The starting design is a 77-residue minibinder that rests two helices and nearby loops against a bacterial VOC domain-containing protein.

Target sequence: MSRQVFINLPIKNMARSQAFFKGLGFAFNPQFTNEQGACMVISENHSYAMLLVESFFQGFTKKPIADATKTTEVLVCLSCASRAEVDELVKKALAAGGTAPNPPQDHGFMYAHGFTDLDGHVWELMWMDPNAAPPQA

Starting binder: SIPEEQLRYMLNKLKKDPNFNLNYFGLYFAMLEKKPGVDFKKLKEIVDEAKKTGKEKYLFDFVRDQIQAVEEKKKAQ

The binder's first helix lies along two target loops, one carrying His107 and Phe109, the other running from Asp129 to Pro135. Its second helix crosses a patch of strands that includes the target's Met110, Met126 and Met128. Every structure and binding effect here is computed rather than measured.

Each variant is compared with the reference, the best design up to that point. Changes are always in the binder, and residues numbered 75 or higher below belong to the target.

## Gln6 and Leu27

Changing glutamine 6 to phenylalanine and leucine 27 to methionine is predicted to give far poorer binding. In the reference, Gln6 on the first helix leans against the target's Phe109 and hydrogen bonds to the backbone of Asp129 and Ala132. Leu27 on the second helix covers Met126, Trp127 and Met128. The variant has no reliable placement on the target. Phenylalanine cannot make glutamine's hydrogen bonds, but either change could be responsible.

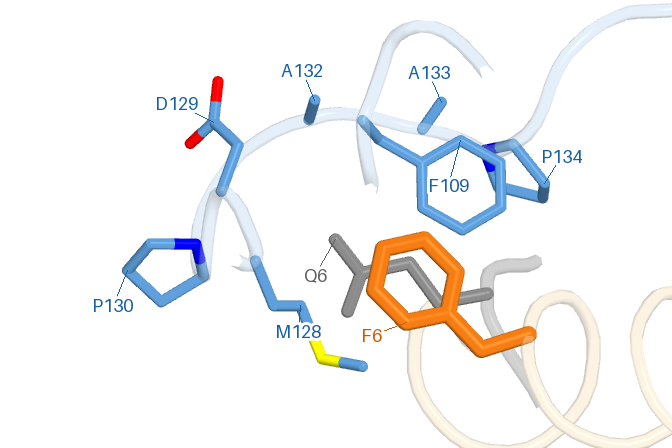
Glutamine 6 to phenylalanine near the target's Phe109, Asp129 and Ala132, with the old side chain gray, the new one orange and target residues blue. These views use one predicted model apiece and draw its polar contacts as dashes; the discussion ignores those that don't recur across predictions.

## Arginine at 6

Next comes glutamine 6 to arginine, and the predicted outcome is a decline in binding. The model cannot position this variant with confidence. Arginine can donate hydrogen bonds, but it is longer, charged and unable to accept them, so it may be a poor match for the backbone groups that glutamine reaches.

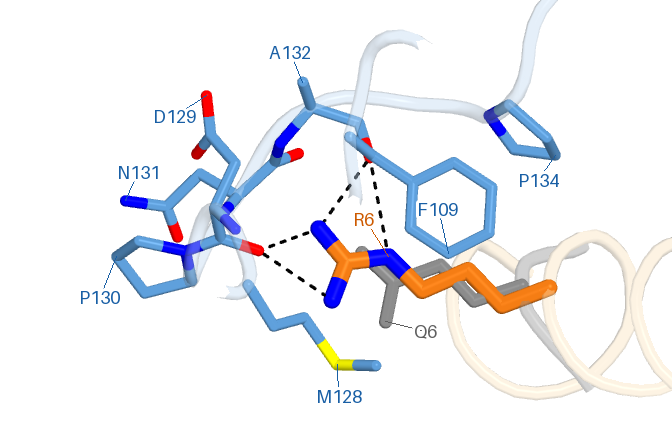
Glutamine 6 to arginine, beside the target's Phe109, Asp129 and Ala132.

## Proline at 6

With glutamine 6 to proline, we'd expect binding to be much weaker than the reference's. Again, no dependable complex emerges. Proline lacks the amide side chain that reaches the target's loop, and it also tends to distort helices. Both effects could contribute.

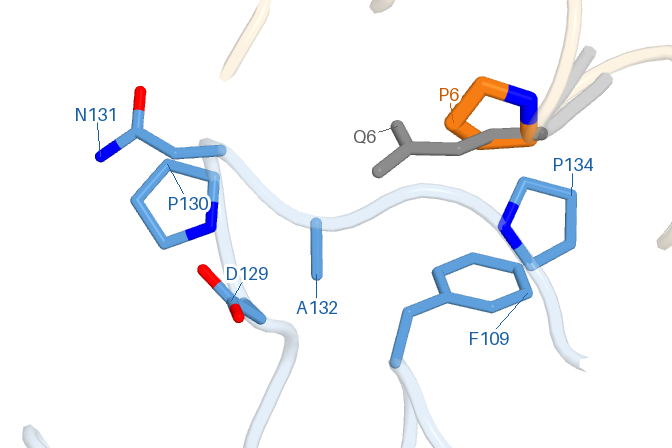
Glutamine 6 to proline, with the target's Phe109, Asp129 and Ala132.

## Tyr24 and Lys35

Modelling tyrosine 24 to phenylalanine with lysine 35 to serine suggests roughly unchanged binding. On the second helix, Tyr24 touches the target's His107, Met110, Ala112 and Met126. Phenylalanine keeps these and adds Tyr111 and Met128. In the following loop, Lys35 hydrogen bonds to Asn131 and the backbone of Pro130, whereas serine makes no lasting contact.

Either both changes matter little, or better packing offsets the lost bonds. The starting design remains the reference.

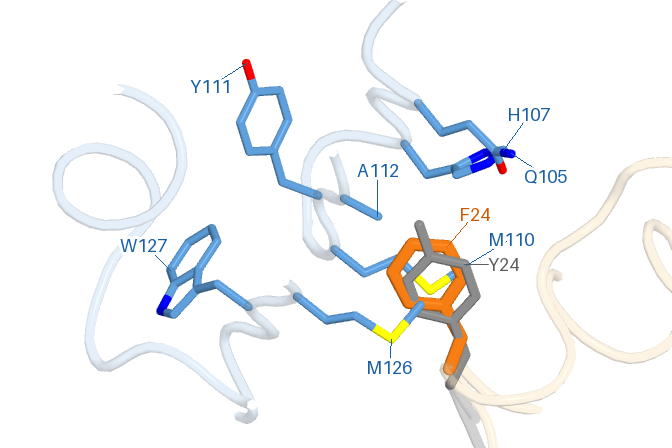
Tyrosine 24 to phenylalanine, among the target's His107, Met110, Ala112 and Met126.

## Tryptophan at 24

Now the change is tyrosine 24 to tryptophan, and the computed outcome is an improvement in binding. The larger ring gives up the target's His107, keeps Met110, Ala112 and Met126, and reaches Tyr111 and Met128. The binder's Gln6 also picks up Pro134.

Methionines are flexible and mould well around aromatic rings. Since phenylalanine reaches the same new neighbors, tryptophan's advantage may lie in covering them more fully. Trp24 is carried forward into the new reference.

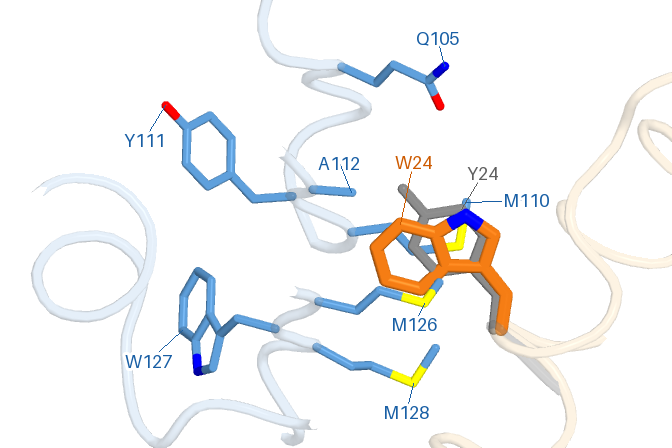
Tyrosine 24 to tryptophan, next to the target's Met110, Tyr111, Ala112, Met126 and Met128.

## Isoleucine at 6

For glutamine 6 to isoleucine, expected binding is far weaker than the reference's. Isoleucine still touches the target's Phe109 and Pro134 and adds Met128, but the hydrogen bonds to Asp129 and Ala132 disappear. The binder's Met10 also loses its hold on Phe109 and Met128. Hydrophobic contact at position 6 apparently cannot replace an amide that fits the loop's backbone.

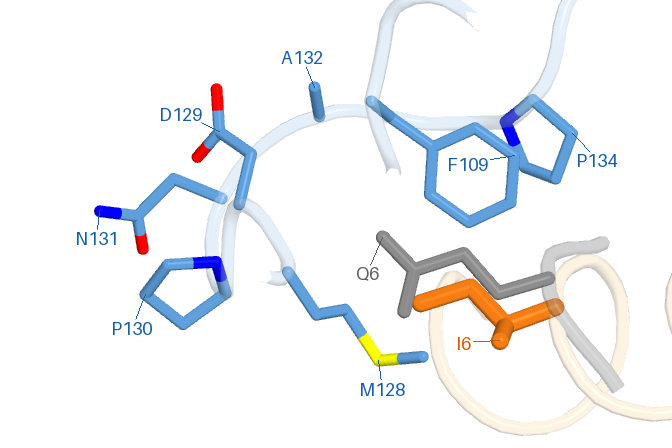
Glutamine 6 to isoleucine, with the target's Phe109, Met128, Asp129, Ala132 and Pro134.

## Asn21 and Asn23

Calculations on asparagine 21 to arginine with asparagine 23 to glutamine suggest better binding. In the current reference, Asn21, in the loop before the second helix, rests against the target's Met126. Arginine trades that contact for a salt bridge with Glu124. At position 23, within the helix, glutamine keeps Met126 but lets go of Cys77.

The new charge pair is a plausible explanation, though neither change is tested alone. Both join the reference.

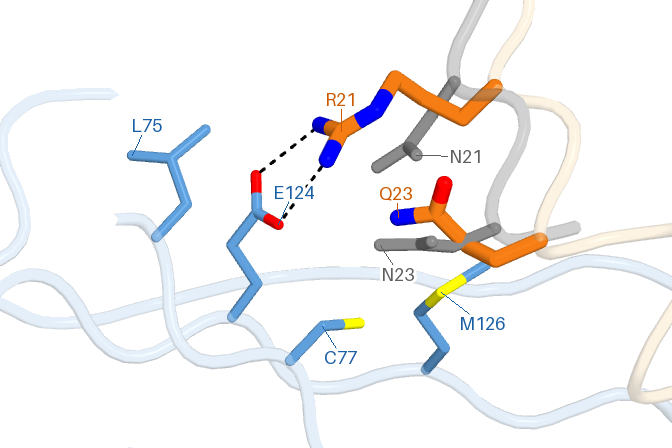
Asparagine 21 to arginine and asparagine 23 to glutamine, near the target's Cys77, Glu124 and Met126.

## Pro3 and Glu5

Two changes go into the first helix: proline 3 to tryptophan and glutamate 5 to alanine. The predicted result is a decline in binding. Pro3 has no regular partner on the target, while tryptophan reaches Pro130. Alanine keeps glutamate's contact with Pro134.

Elsewhere, the binder's Met31 gains Met128, but Ile2 loses Ala132 and Ala133. The start of the helix may sit less snugly, at a cost the new contacts do not repay.

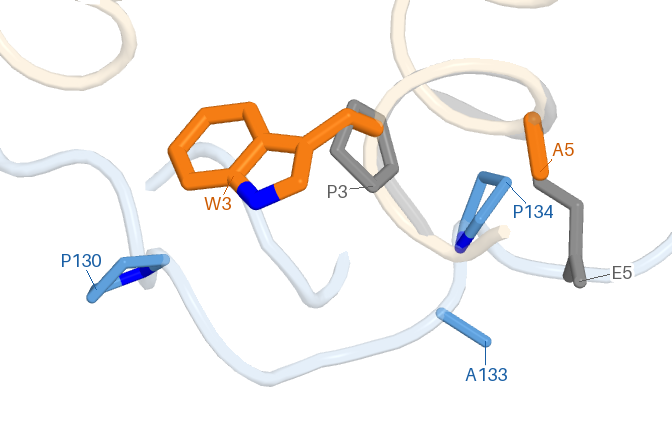
Proline 3 to tryptophan and glutamate 5 to alanine, beside the target's Pro130, Ala133 and Pro134.

## Trp24 and Met31

With tryptophan 24 to phenylalanine and methionine 31 to glutamine, we'd expect much weaker binding than the reference's. The smaller ring keeps the target's Met110, Ala112 and Met126 but here misses Tyr111 and Met128. Farther along the second helix, glutamine retains methionine's contact with Pro130, touches Met128 and hydrogen bonds to its backbone.

That extra bond does not rescue the pair. Reduced aromatic coverage could explain the drop, as could putting a polar group against a nonpolar surface.

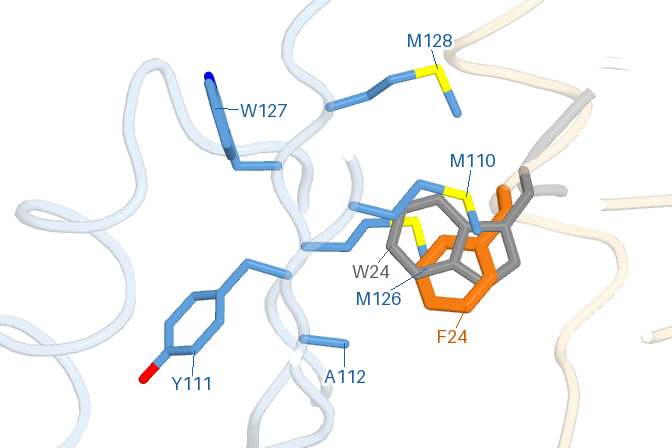
Tryptophan 24 to phenylalanine, with the target's Met110, Tyr111, Ala112, Met126 and Met128.

## Tyr9 and Trp24

Modelling tyrosine 9 to leucine with tryptophan 24 to glycine points to far poorer binding. Tyr9, on the first helix, hydrogen bonds to the target's His107 and lies against it, Phe109, Met110, Pro134 and Pro135. Leucine has neither its ring nor its hydroxyl, and glycine removes the side chain at 24 entirely. With both helices stripped of a large aromatic, the binding position becomes uncertain, and the two losses cannot be separated.

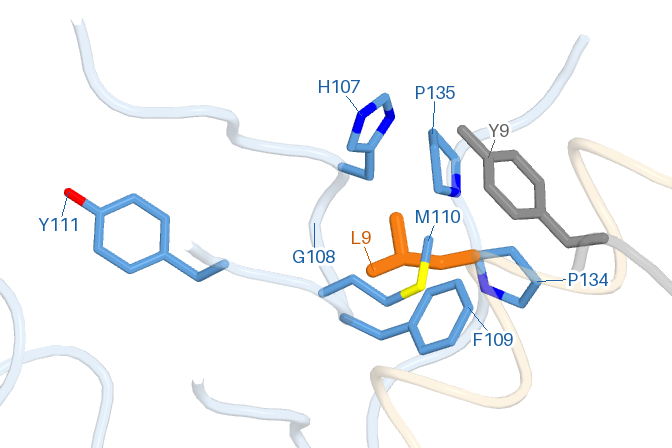
Tyrosine 9 to leucine, laid onto the earlier design's pose near the target's His107, Phe109, Met110 and Pro134.

## Alanine at 27

The change is leucine 27 to alanine, and the computed outcome is a steep decline in binding. Alanine's methyl group is probably too short to cover the target's Met126, Trp127 and Met128 as leucine does, and the model finds no convincing fit. Alanine suits helices well, so lost hydrophobic packing is a likelier cause than a damaged helix.

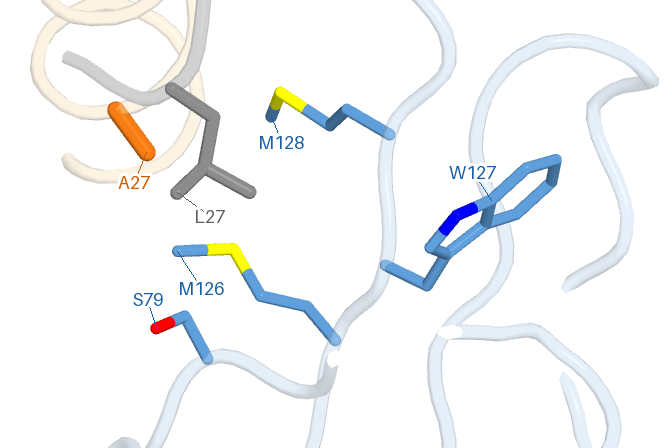
Leucine 27 to alanine, facing the target's Met126, Trp127 and Met128.

## Lys13 and Leu27

For lysine 13 to methionine with leucine 27 to phenylalanine, we'd expect binding to fall below the reference's. Position 13, on the first helix, only grazes the target's His107 with either side chain. Phenylalanine at 27 keeps Met126 and Met128 but exchanges Trp127 for Ser79. A rigid ring may fit this spot less well than branched leucine, although Met13 could share the blame.

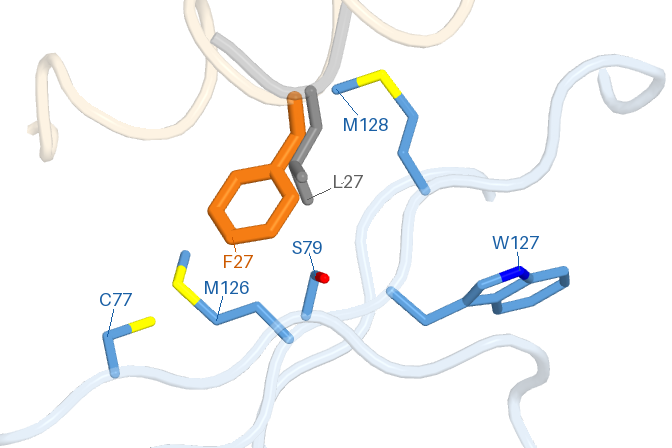
Leucine 27 to phenylalanine, with the target's Ser79, Met126, Trp127 and Met128.

## Isoleucine at 9

Modelling tyrosine 9 to isoleucine suggests much poorer binding, and leaves the binder's placement unresolved. Isoleucine is hydrophobic, but it cannot hydrogen bond to the target's His107 or offer a flat face to Phe109, Pro134 and Pro135. Being nonpolar does not seem to be enough here.

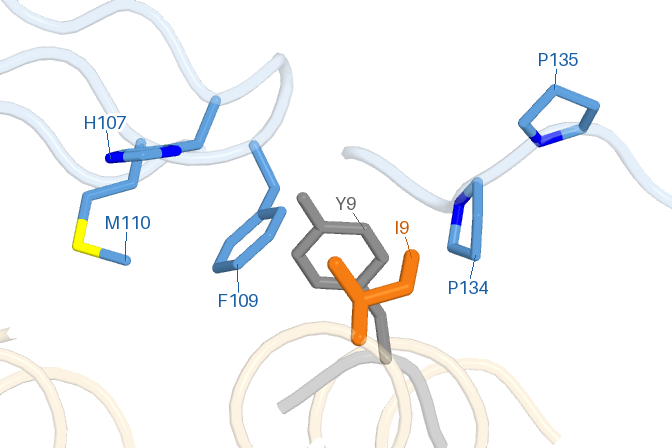
Tyrosine 9 to isoleucine, among the target's His107, Phe109, Met110, Pro134 and Pro135.

## Glu5 and Gln23

Here the changes are glutamate 5 to tyrosine and glutamine 23 to phenylalanine. Predicted binding declines. Tyrosine touches the target's Pro134 just as glutamate does, while phenylalanine keeps Met126 and adds Cys77. These contacts do not explain the drop, but they do caution against counting on extra aromatic bulk to help.

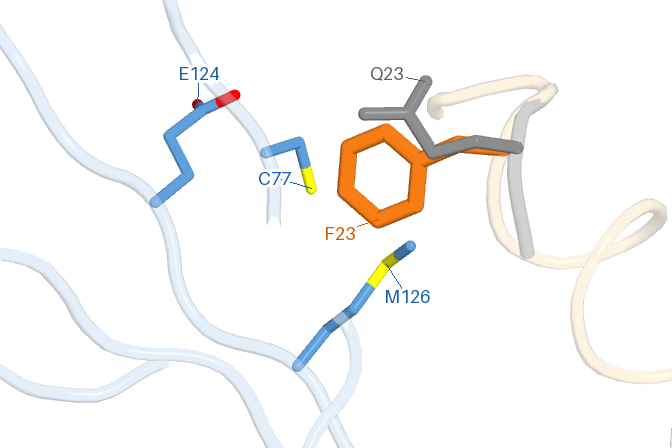
Glutamine 23 to phenylalanine, near the target's Cys77, Glu124 and Met126.

## Gln6 and Trp24

With glutamine 6 to arginine and tryptophan 24 to phenylalanine, we'd expect binding far weaker than the reference's. No trustworthy arrangement is found. The pair replaces the amide that bonds to the target's Asp129 and Ala132 and shrinks the ring over its methionines. Arginine alone was already unfavorable in the starting design, and the smaller ring may add to that.

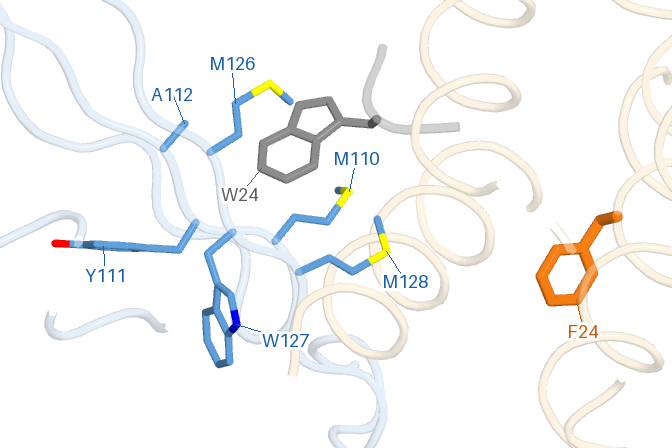
Tryptophan 24 to phenylalanine, laid onto the earlier design's pose beside the target's Met110, Met126 and Met128.

## Phe20 and Gln23

Calculations on phenylalanine 20 to tyrosine with glutamine 23 to valine suggest poorer binding. Phe20, in the loop between the helices, sits against the target's Met110, which tyrosine only brushes. Valine keeps glutamine's contact with Met126, and the binder's Met31 gains Met128. Looser packing on Met110 might contribute, as might valine's modest preference for helices, but the contacts do not settle it.

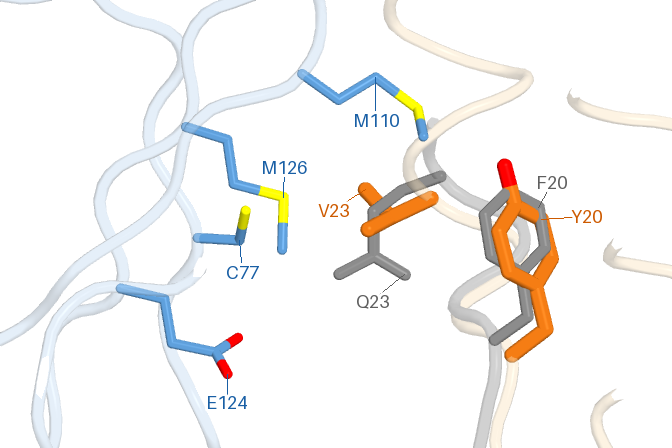
Phenylalanine 20 to tyrosine and glutamine 23 to valine, with the target's Cys77, Met110 and Met126.

## Gln6 and Leu27 again

The changes are glutamine 6 to alanine and leucine 27 to glycine, and the predicted outcome is a large decline in binding. The binder has no well-defined position on the target. Alanine cannot reach the backbone of the target's Asp129 and Ala132, while glycine leaves nothing to cover Met126, Trp127 and Met128 and tends to loosen helices. Given the single changes at these positions, both probably hurt.

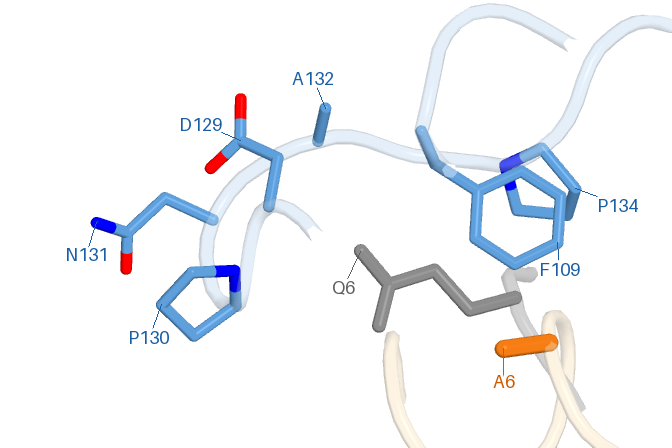
Glutamine 6 to alanine, near the target's Phe109, Asp129 and Ala132.

## Asparagine at 9

For tyrosine 9 to asparagine, expected binding is much weaker than the reference's, with no credible placement. Asparagine can hydrogen bond, but it is probably too short and polar to span from the target's His107 to Pro134 and Pro135. Taken with isoleucine, this suggests that the site needs tyrosine's ring, its hydroxyl at that reach, or both.

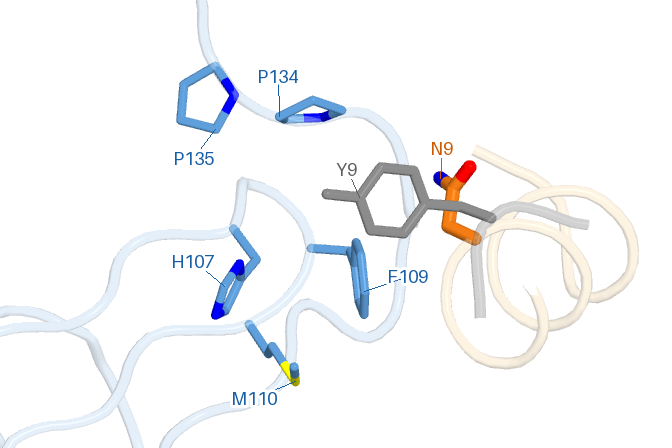
Tyrosine 9 to asparagine, with the target's His107, Phe109, Pro134 and Pro135.

## Lys13 and Phe20

Modelling lysine 13 to leucine with phenylalanine 20 to leucine suggests better binding. Where lysine only skims the target's His107, Leu13 settles against both His107 and Met110. Leu20 largely withdraws from Met110, and the binder's Trp24 gains Trp127.

Leu13 may be taking over the covering of Met110, which would explain why losing that contact at 20 is tolerated here but perhaps not in the tyrosine variant. Neither change is isolated, and both are kept.

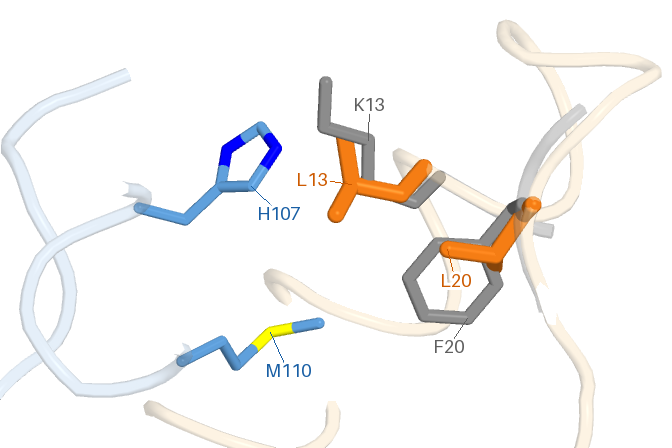
Lysine 13 to leucine and phenylalanine 20 to leucine, beside the target's His107 and Met110.

## What this target wants

The best design overall carries Leu13, Leu20, Arg21, Gln23 and Trp24, and is predicted to bind far better than the start, with a confidently modelled interface.

Final binder: SIPEEQLRYMLNLLKKDPNLRLQWFGLYFAMLEKKPGVDFKKLKEIVDEAKKTGKEKYLFDFVRDQIQAVEEKKKAQ

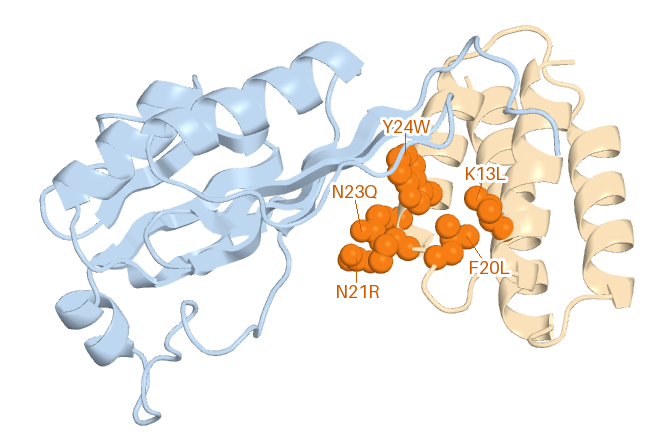
The whole final complex, with the target pale blue, the binder pale orange and side chains that differ from the start as orange spheres.

The predictions favor an interface built on binder positions 6, 9, 24 and 27. Position 6 wants glutamine, whose amide meets the backbone of the target's Asp129 and Ala132. Position 9 wants tyrosine, bonding to His107 while lying against Phe109 and the nearby prolines. Over the target's methionine-rich strands, position 24 does best with tryptophan's broad ring and position 27 with a medium-sized, branched leucine.

Around that core, the models favor Arg21 facing the target's Glu124, together with Gln23, and Leu13 against His107 and Met110, together with Leu20. The evidence supports these as pairs.

They argue against replacing Gln6 or Tyr9, shrinking the side chains at 24 or 27, and adding aromatic bulk just because it can reach the target. Several variants gain contacts and still lose predicted binding, so a new contact is worth judging by what the change gives up to make it.